The target was a bacterial nucleic acid binding OB-fold protein of the tRNA/helicase type.

Target sequence: MSTTVTGTIQRSDMGAGAWALTADDGTTYELHNAPKELLQPGKKVKVTGQIREDVMTIAMIGPVLEVRSFEPVSD

Starting antibody Fv, heavy chain (HC) and light chain (LC): VH: EVQLQQSGPELEKPGASVKISCKASGYTSTNSTDNWVKQSNGKSLEWIGNIDPESGGASYNQKFKGRATLTVDKSSSTAYMQLKSLTSEDSAVYYCARMELDEVLEFYWGQGTTLTVSS VL: DIQMTQSPASLSASVGETVTITCRASKNILKILAWYQQKQGKSPQLLVYNANKLKEGVPSRFSGSGSGTQFSLKINSLQPEDFGSYYCQHLFNKPLTFGGGTKLEIK

Predicted structure:
Amino acid sequence: MSTTVTGTIQRSDMGAGAWALTADDGTTYELHNAPKELLQPGKKVKVTGQIREDVMTIAMIGPVLEVRSFEPVSD
Amino acid sequence: EVQLQQSGPELEKPGASVKISCKASGYTSTNSTDNWVKQSNGKSLEWIGNIDPESGGASYNQKFKGRATLTVDKSSSTAYMQLKSLTSEDSAVYYCARMELDEVLEFYWGQGTTLTVSS
Amino acid sequence: DIQMTQSPASLSASVGETVTITCRASKNILKILAWYQQKQGKSPQLLVYNANKLKEGVPSRFSGSGSGTQFSLKINSLQPEDFGSYYCQHLFNKPLTFGGGTKLEIK
Repeated sequence: MSTTVTGTIQRSDMGAGAWALTADDGTTYELHNAPKELLQPGKKVKVTGQIREDVMTIAMIGPVLEVRSFEPVSD
Repeated sequence: EVQLQQSGPELEKPGASVKISCKASGYTSTNSTDNWVKQSNGKSLEWIGNIDPESGGASYNQKFKGRATLTVDKSSSTAYMQLKSLTSEDSAVYYCARMELDEVLEFYWGQGTTLTVSS
Repeated sequence: DIQMTQSPASLSASVGETVTITCRASKNILKILAWYQQKQGKSPQLLVYNANKLKEGVPSRFSGSGSGTQFSLKINSLQPEDFGSYYCQHLFNKPLTFGGGTKLEIK
């Protein structure tokens, strides 16, 4: 099931520097398969992908979002 | 399989500090964290924090932030938890637990370290 | 922080009975929940992860279920070695909080 999440890119200081998306509703997702263009701290984006409901990671950021595509959000 | 050996019981006075060790032996995964858990009155479990034994990156439960410090010594495969400004509320059993994630989740627990804080 | 409300706090049952322990999360944690067993005088041990996945070596009479905010651990046909305490813990985000525990005693 595809979902769209709008939020801000952040880097986590756990799990060897995992990347996260903090959604506007406060939920934080760990990003998987994110293209390098997406990985910019503070970037506001709209990410389309799949939430992996039963996947755990060592970083313990929150649910995993497998990225399919993204588009920037203008300031 | 990982085995965790914790340091022995501690008896301390209020206001003191304590440092508990947790030595890992056996095969370990690089995709792991060392977690610290407090058990009060033989029942309540509280997560104190965890640390990545490779990077040394640590995270803390806000309840313990500023009083607990997690560190690792990679050369001896030993994790440490230091707890300062002790009060009687800190009397508990403290566990280290290694979480390893290699396709499946594994948790390996130390035997526990009893801390008694009394006047 | 996500609070885990575990019930019942204690439970008496006989060998051969089936029991169910529940945990409720204050926020949707998907299926990112673990169950532990702690026998008297011992460290906790992992039973179930990802809500319904049995750790290798755990007897099949144990099963986990649920998602979102409601989770259950079921023990079919209790054995003498099953008496002890049980805890849930979410692994969704930090802090990784535990439920209050369920003490399972022999009737």

All structures and binding outcomes described here were computed, and none was measured.

## Step 1: LC L30F

LC L30 (numbered sequentially along each chain) lay in CDR-L1, and its contacts were unknown because the starting design could not be placed reliably on the target. With LC L30F, the predicted association was favored over that of the starting design, and the mutation was kept. The phenylalanine lay against target I51 and E53, where its broad ring may have helped settle the loop.

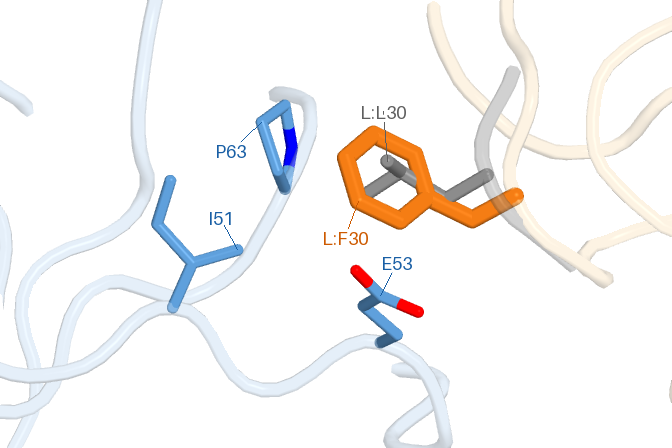
LC L30F near target I51, E53 and P63, with the old side chain gray, the new one orange and target residues blue. Here and below, any dashes link polar atoms that lie close in one sampled model; some don't hold up in repeat predictions, and the text doesn't count them.

## Step 2: HC T33N

HC T33, in CDR-H1, rested against target I58. HC T33N left an equally good predicted binder and was not kept. The asparagine preserved the contact and added a hydrogen bond to the I58 backbone, perhaps gaining little because both partners had to give up bonds to water.

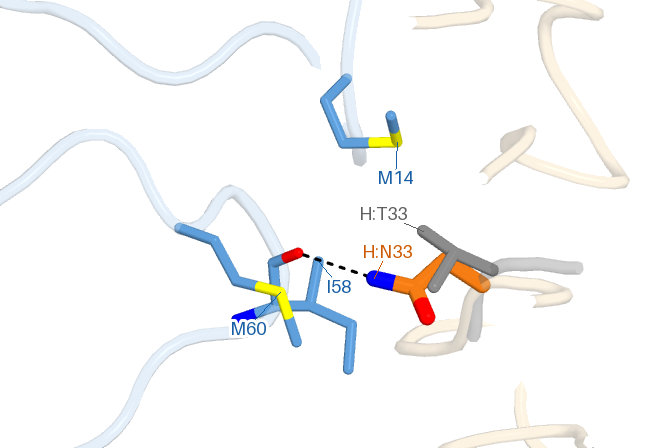
HC T33N near target M14, I58 and M60.

## Step 3: LC F30L/I32L

In CDR-L1, LC F30 touched target I51 and E53, and LC I32 touched target M56. Placed in the best design so far, LC F30L/I32L left predicted binding where it was, and the pair was set aside. LC L30 retained only E53, while LC L32 met target D54 and P63. Between them, LC K31 gained contact with D54 and a backbone-to-backbone hydrogen bond with E53. The loop seemed to have traded one fit for a comparable one.

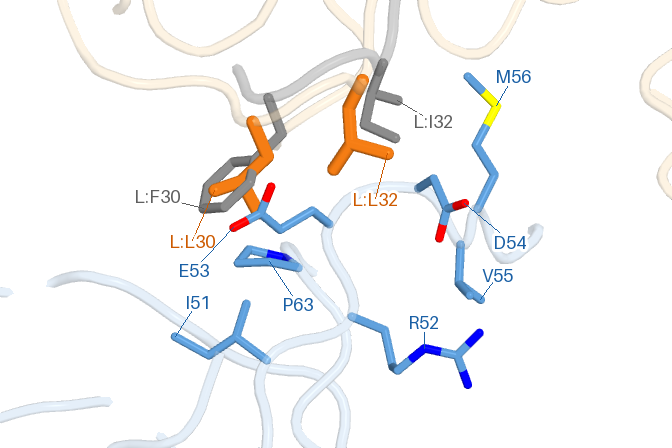
LC F30L/I32L beside target I51 to M56 and P63.

## Step 4: HC D52S

HC D52, in CDR-H2, was hydrogen-bonded to the backbone of target G15. For the binder carrying HC D52S, the modelled association was on par with the best design so far, which stayed unchanged. Serine kept the bond and touched target M14, as did HC T33, while HC L101 lost target M56. A small hydroxyl apparently served as well as a charged group.

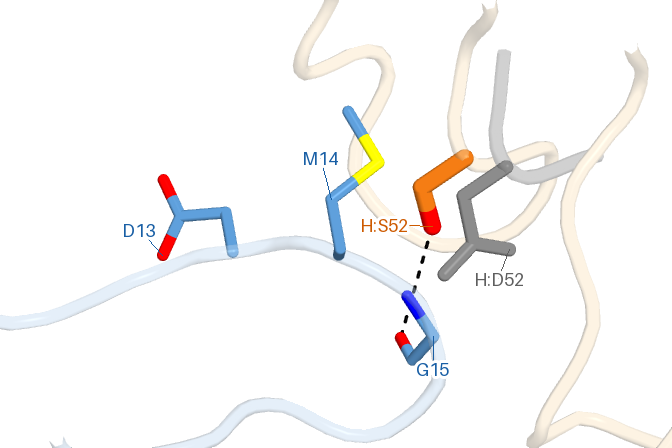
HC D52S near target D13, M14 and G15.

## Step 5: LC L91V/N93S

In CDR-L3, LC L91 lay against target M56 and M60, while LC N93 only grazed target M60, I61 and G62. LC L91V/N93S left a much weaker predicted binder and was discarded. The variant had no dependable placement on the target. Shortening both side chains may have removed support near the methionines, but their effects could not be separated.

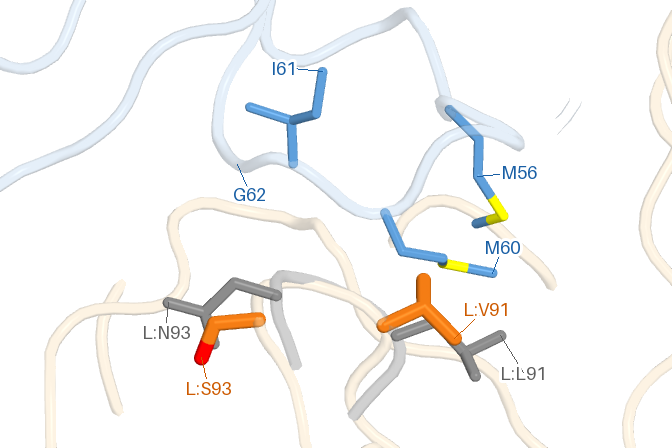
LC L91V/N93S near target M56, M60, I61 and G62.

## Step 6: LC N93S/K94I

LC N93S was next paired with a mutation of LC K94, which touched target M60 and hydrogen-bonded to the backbone of target A59. The combination shifted predicted binding very unfavorably and was dropped. Again the binding geometry was uncertain. An isoleucine side chain cannot form hydrogen bonds, which may have mattered, although LC N93S, shared with step 5, was also a suspect.

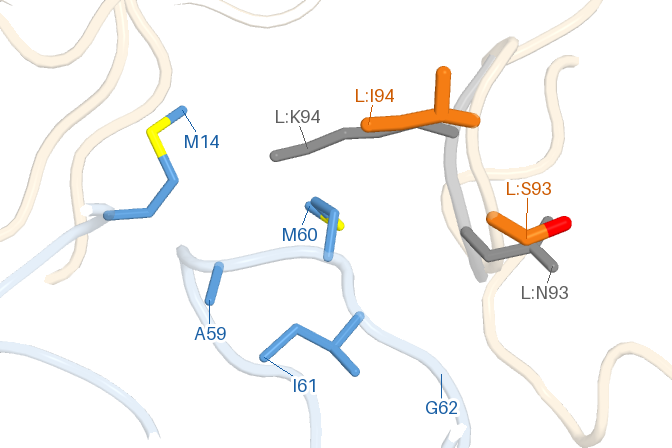
LC N93S/K94I, overlaid on the earlier design's pose, near target M14 and A59 to G62.

## Step 7: HC L105F and LC Y49W

HC L105 in CDR-H3 and LC Y49 in the framework each brushed target M56. With HC L105F and LC Y49W, the computed association matched that of the best design so far, and neither was kept. Both larger side chains settled against M56, but LC K94 lost target M60. Aromatic rings generally suit methionine, so a gain at one site may have been offset at the other.

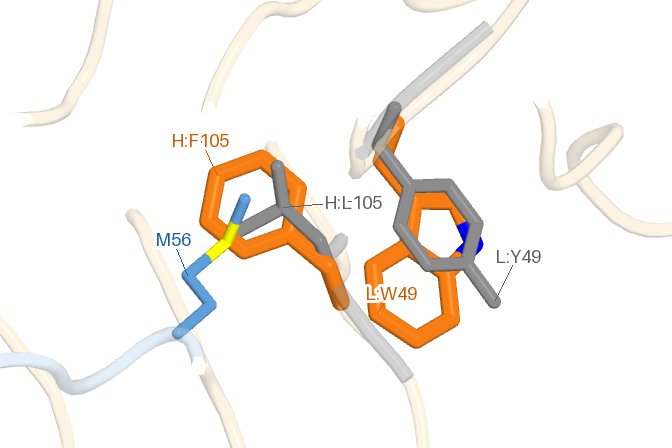
HC L105F and LC Y49W around target M56.

## Step 8: HC T33N and LC L91F

HC T33 touched target I58, and LC L91 touched target M56 and M60. HC T33N with LC L91F left a stronger predicted binder, and both were carried forward. HC N33 hydrogen-bonded to the I58 backbone, LC F91 only skimmed target T57 and M60, and LC Y49 and LC K53 closed in on M56.

HC T33N alone had been neutral in the same background, which pointed to LC L91F or the combination. The ring's own slight contacts did not explain the gain, so it may have repositioned its neighbors.

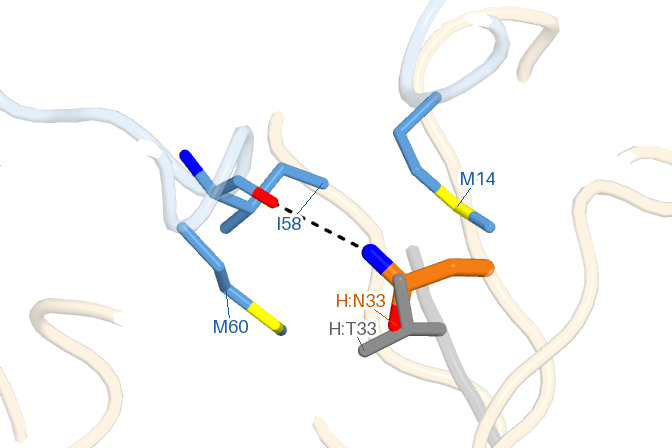
HC T33N with target M14, I58 and M60.

## Step 9: HC M99Y

HC M99, at the base of CDR-H3, contacted target I58 and M60. Placed in the best design so far, HC M99Y shifted predicted binding favorably and was retained. Tyrosine touched only M60. Elsewhere, LC N50 gained a hydrogen bond to the backbone of target V55, and LC K53 lost target M56. A rigid ring plausibly gave M60 a firmer surface than a flexible methionine had.

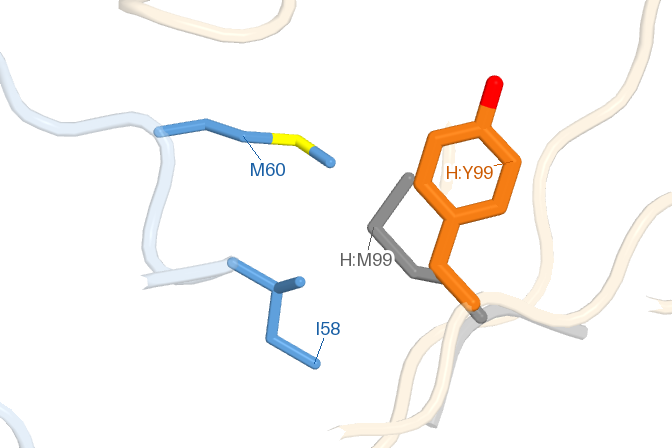
HC M99Y near target I58 and M60.

## Step 10: LC F30L/I32L/Y49V/K94Q

LC F30 contacted target I51, E53 and P63, and LC I32 grazed target T57. LC Y49 and LC K94 lay against target M56 and M60, respectively. For the binder carrying LC F30L/I32L/Y49V/K94Q, the predicted association was favored over the best design so far, and all four were adopted.

LC L30 retained E53 and P63, LC L32 met target D54 and P63, and LC K31 again touched D54 and paired backbones with E53. LC V49 still reached M56, and LC Q94 hydrogen-bonded to the M60 backbone. HC N33 regained close contact with target I58, although HC L101 lost M56 and I58, and LC N50 lost its bond to target V55. The new backbone bonds may have helped, but no single mutation could be credited.

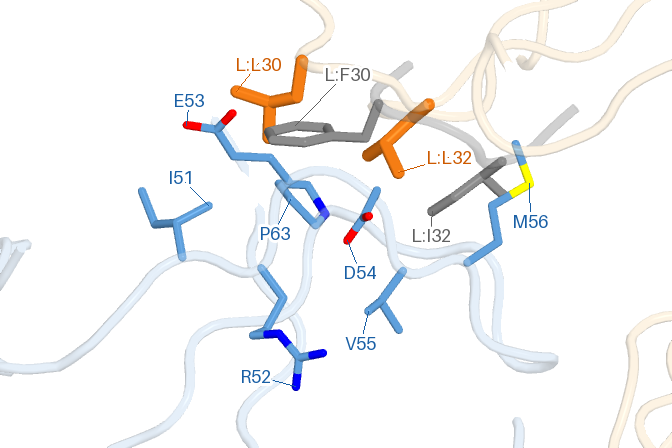
LC F30L/I32L alongside target I51 to M56 and P63.

## Step 11: HC E103D

HC E103, in CDR-H3, had no lasting contact with the target. HC E103D left the predicted affinity about the same and was not adopted. Aspartate also stayed clear of the target, though LC N93 picked up target T28. Shortening a side chain outside the interface while keeping its charge probably changed little.

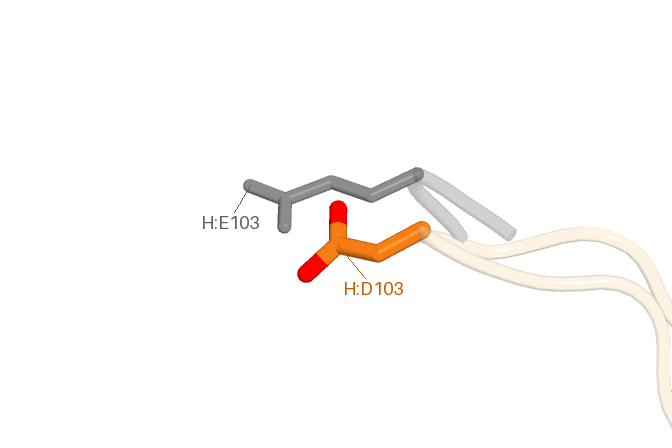
HC E103D, with no target residue close enough to be drawn.

## Step 12: HC D52S

HC D52 now touched target M14 as well as bonding to the backbone of target G15. Placed in this newer background, HC D52S again left predicted binding where it was and was not kept. Serine reproduced both interactions, further suggesting that the charge was dispensable.

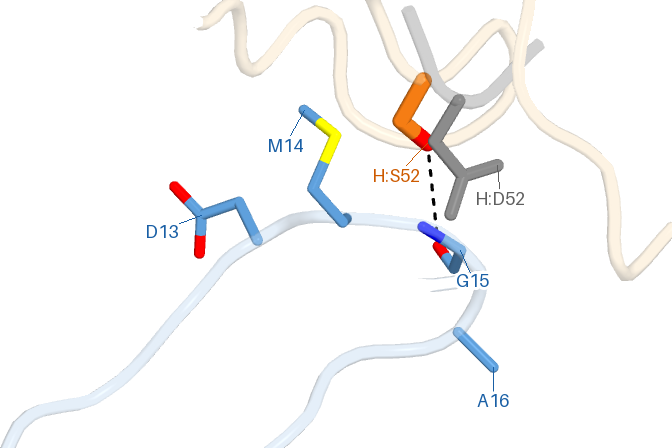
HC D52S beside target D13 to A16.

## Step 13: HC I51V and LC L30Y

HC I51, in CDR-H2, skimmed target M14, and LC L30 touched target E53 and P63. With HC I51V and LC L30Y, the predicted association was strongly disfavored relative to the best design so far, and both were discarded.

LC Y30 added target I51, HC L101 regained target I58, and LC F92 paired backbones with target G62. However, HC V51 and HC D52 lost M14, HC S55 lost its bond to the backbone of target D13, and LC V49 lost target M56. A loosened CDR-H2 may have outweighed the gains, with either mutation responsible.

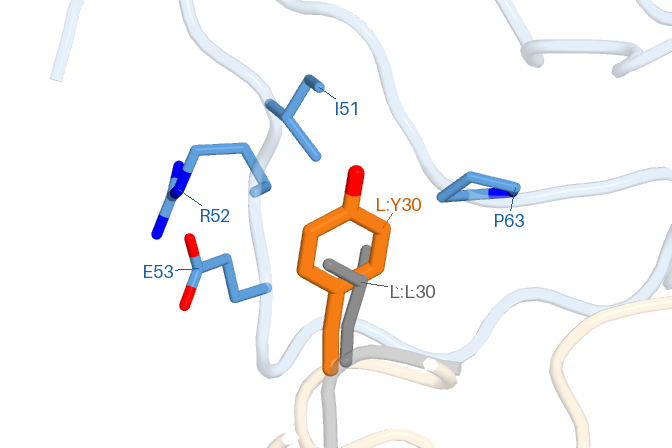
LC L30Y near target I51, R52, E53 and P63.

## Step 14: LC N50Q

LC N50, in CDR-L2, touched target D54 and M56 and hydrogen-bonded to the D54 backbone. LC N50Q left a far weaker predicted binder, so asparagine stayed. Glutamine made the same local contacts, yet LC N93 lost its hydrogen bonds to the backbones of target T28 and I61. Accommodating an extra methylene may have displaced the light chain enough to disturb a different loop.

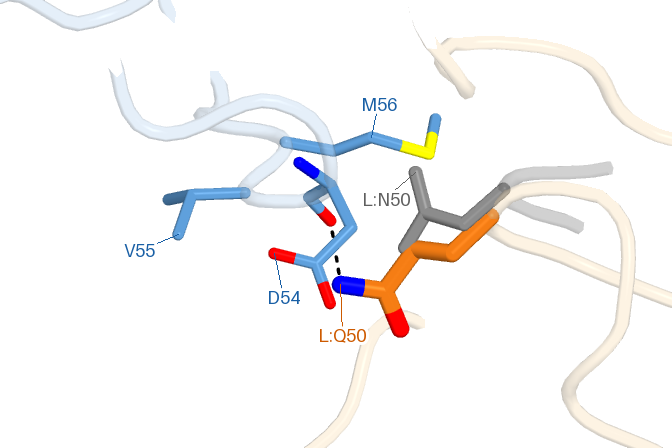
LC N50Q near target D54, V55 and M56.

## Step 15: HC N31S/Y99F and LC L32F/F92Y

HC N31 touched target I58, and HC Y99 touched target M60. LC L32 lay against target D54 and P63, and LC F92 against target T27 and P63. Together, HC N31S/Y99F and LC L32F/F92Y shifted predicted binding sharply for the worse, and none was kept.

HC S31 only brushed I58, while HC F99 retained M60. LC F32 moved to target M56, and LC Y92 exchanged T27 for a backbone bond with target G62. HC L101 gained target M56 and T57, and HC D52 shifted from target M14 to G15. The backbone bonds from HC S55 to target D13 and from LC K31 to target E53 disappeared. These losses may have been costly, but could not be traced to one mutation.

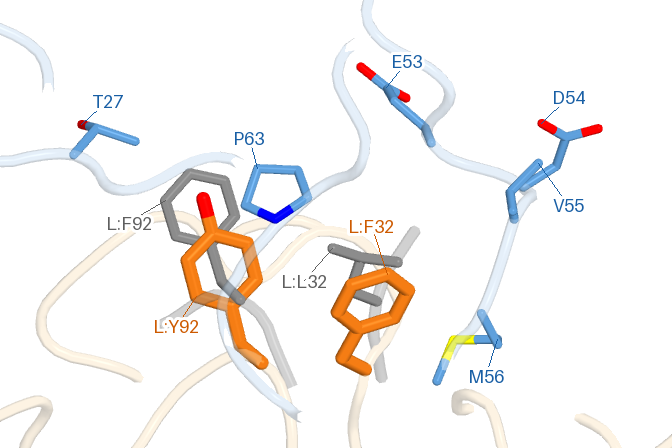
LC L32F/F92Y near target T27, E53 to M56 and P63.

## Step 16: HC D52S/F107V

HC D52 touched target M14 and bonded to the backbone of target G15, whereas HC F107, in CDR-H3, made no persistent target contact. With HC D52S/F107V, the computed association was favored over the best design so far, and both were kept.

HC S52 preserved the aspartate's interactions, and HC V107 remained away from the target. HC N50 gained M14 and HC L101 gained target T57 and I58, while LC N50 lost contact with target M56. Since HC D52S alone had been neutral in step 12, HC F107V probably contributed, alone or with serine, perhaps by reshaping CDR-H3.

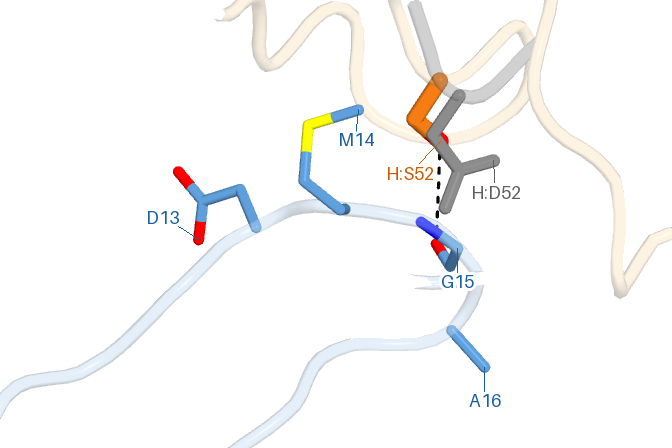
HC D52S with target D13, M14, G15 and A16.

## Step 17: HC N31D and LC L30F/K31P/N93S

HC N31 touched target I58, and LC L30 touched target E53 and P63. LC K31 contacted target D54 and paired backbones with E53, while LC N93 bonded to the backbones of target T28 and I61. HC N31D with LC L30F/K31P/N93S left a much weaker predicted binder and was discarded.

HC D31 added a bond to the backbone of target A16, and LC F30 reached target I51. HC N33 moved from I58 to target M14 and G15, HC N50 lost M14, and HC Y99 lost target M60. LC P31, lacking an amide hydrogen to donate, merely touched E53, and LC S93 only grazed M60 and I61. The missing light-chain hydrogen bonds were a plausible cause, though no mutation was isolated.

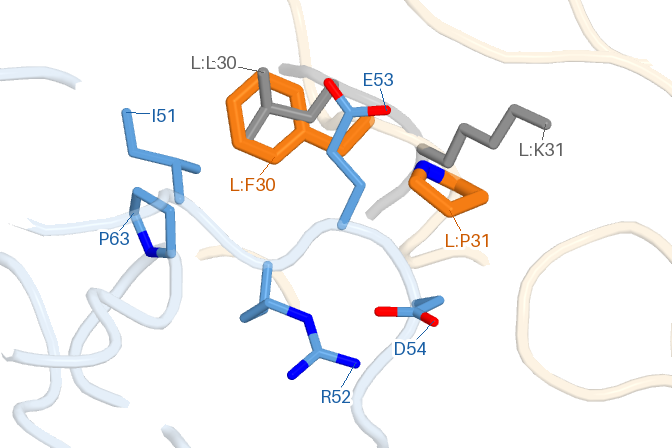
LC L30F/K31P near target I51 to D54 and P63.

## What the predictions favored

The best design overall came from step 16 and carried HC T33N/D52S/M99Y/F107V and LC I32L/Y49V/L91F/K94Q. It was predicted to bind far better than the start, with a confidently modelled interface.

Final sequence: VH: EVQLQQSGPELEKPGASVKISCKASGYTSTNSNDNWVKQSNGKSLEWIGNISPESGGASYNQKFKGRATLTVDKSSSTAYMQLKSLTSEDSAVYYCARYELDEVLEVYWGQGTTLTVSS VL: DIQMTQSPASLSASVGETVTITCRASKNILKLLAWYQQKQGKSPQLLVVNANKLKEGVPSRFSGSGSGTQFSLKINSLQPEDFGSYYCQHFFNQPLTFGGGTKLEIK

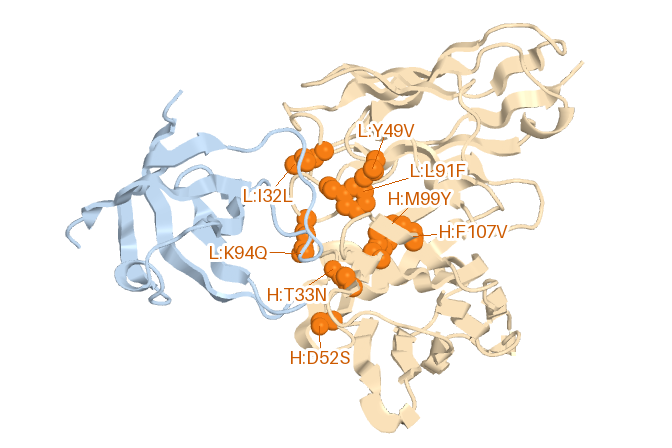
The whole final complex, with the target pale blue, the binder pale orange and side chains that differ from the start as orange spheres.

The predictions favored hydrophobic cover for the target loop from M56 to P63. HC Y99, LC F91 and LC L96 surrounded M60, HC L105 and LC F91 met M56, and HC L101 covered T57 and I58. LC L30, LC L32 and LC F92 gathered around P63.

They also favored polar side chains, mostly short, that reached the target's backbone: HC S55 at D13, HC S52 at G15, HC N33 at I58, LC N50 at D54 and M56, LC Q94 at M60, and LC N93 at T28 and I61. LC K31 paired backbones with target E53, and LC K53 formed a salt bridge with target D54.

The clearest change to avoid was lengthening LC N50 to glutamine. Every variant containing LC N93S was also predicted to bind far worse, although that mutation was never tested alone. Proline at LC 31 and added aromatic bulk in the later CDR-L1 were similarly suspect only in combination. Overall, the predictions favored preserving the backbone hydrogen bonds around the hydrophobic center over enlarging side chains simply to add contact.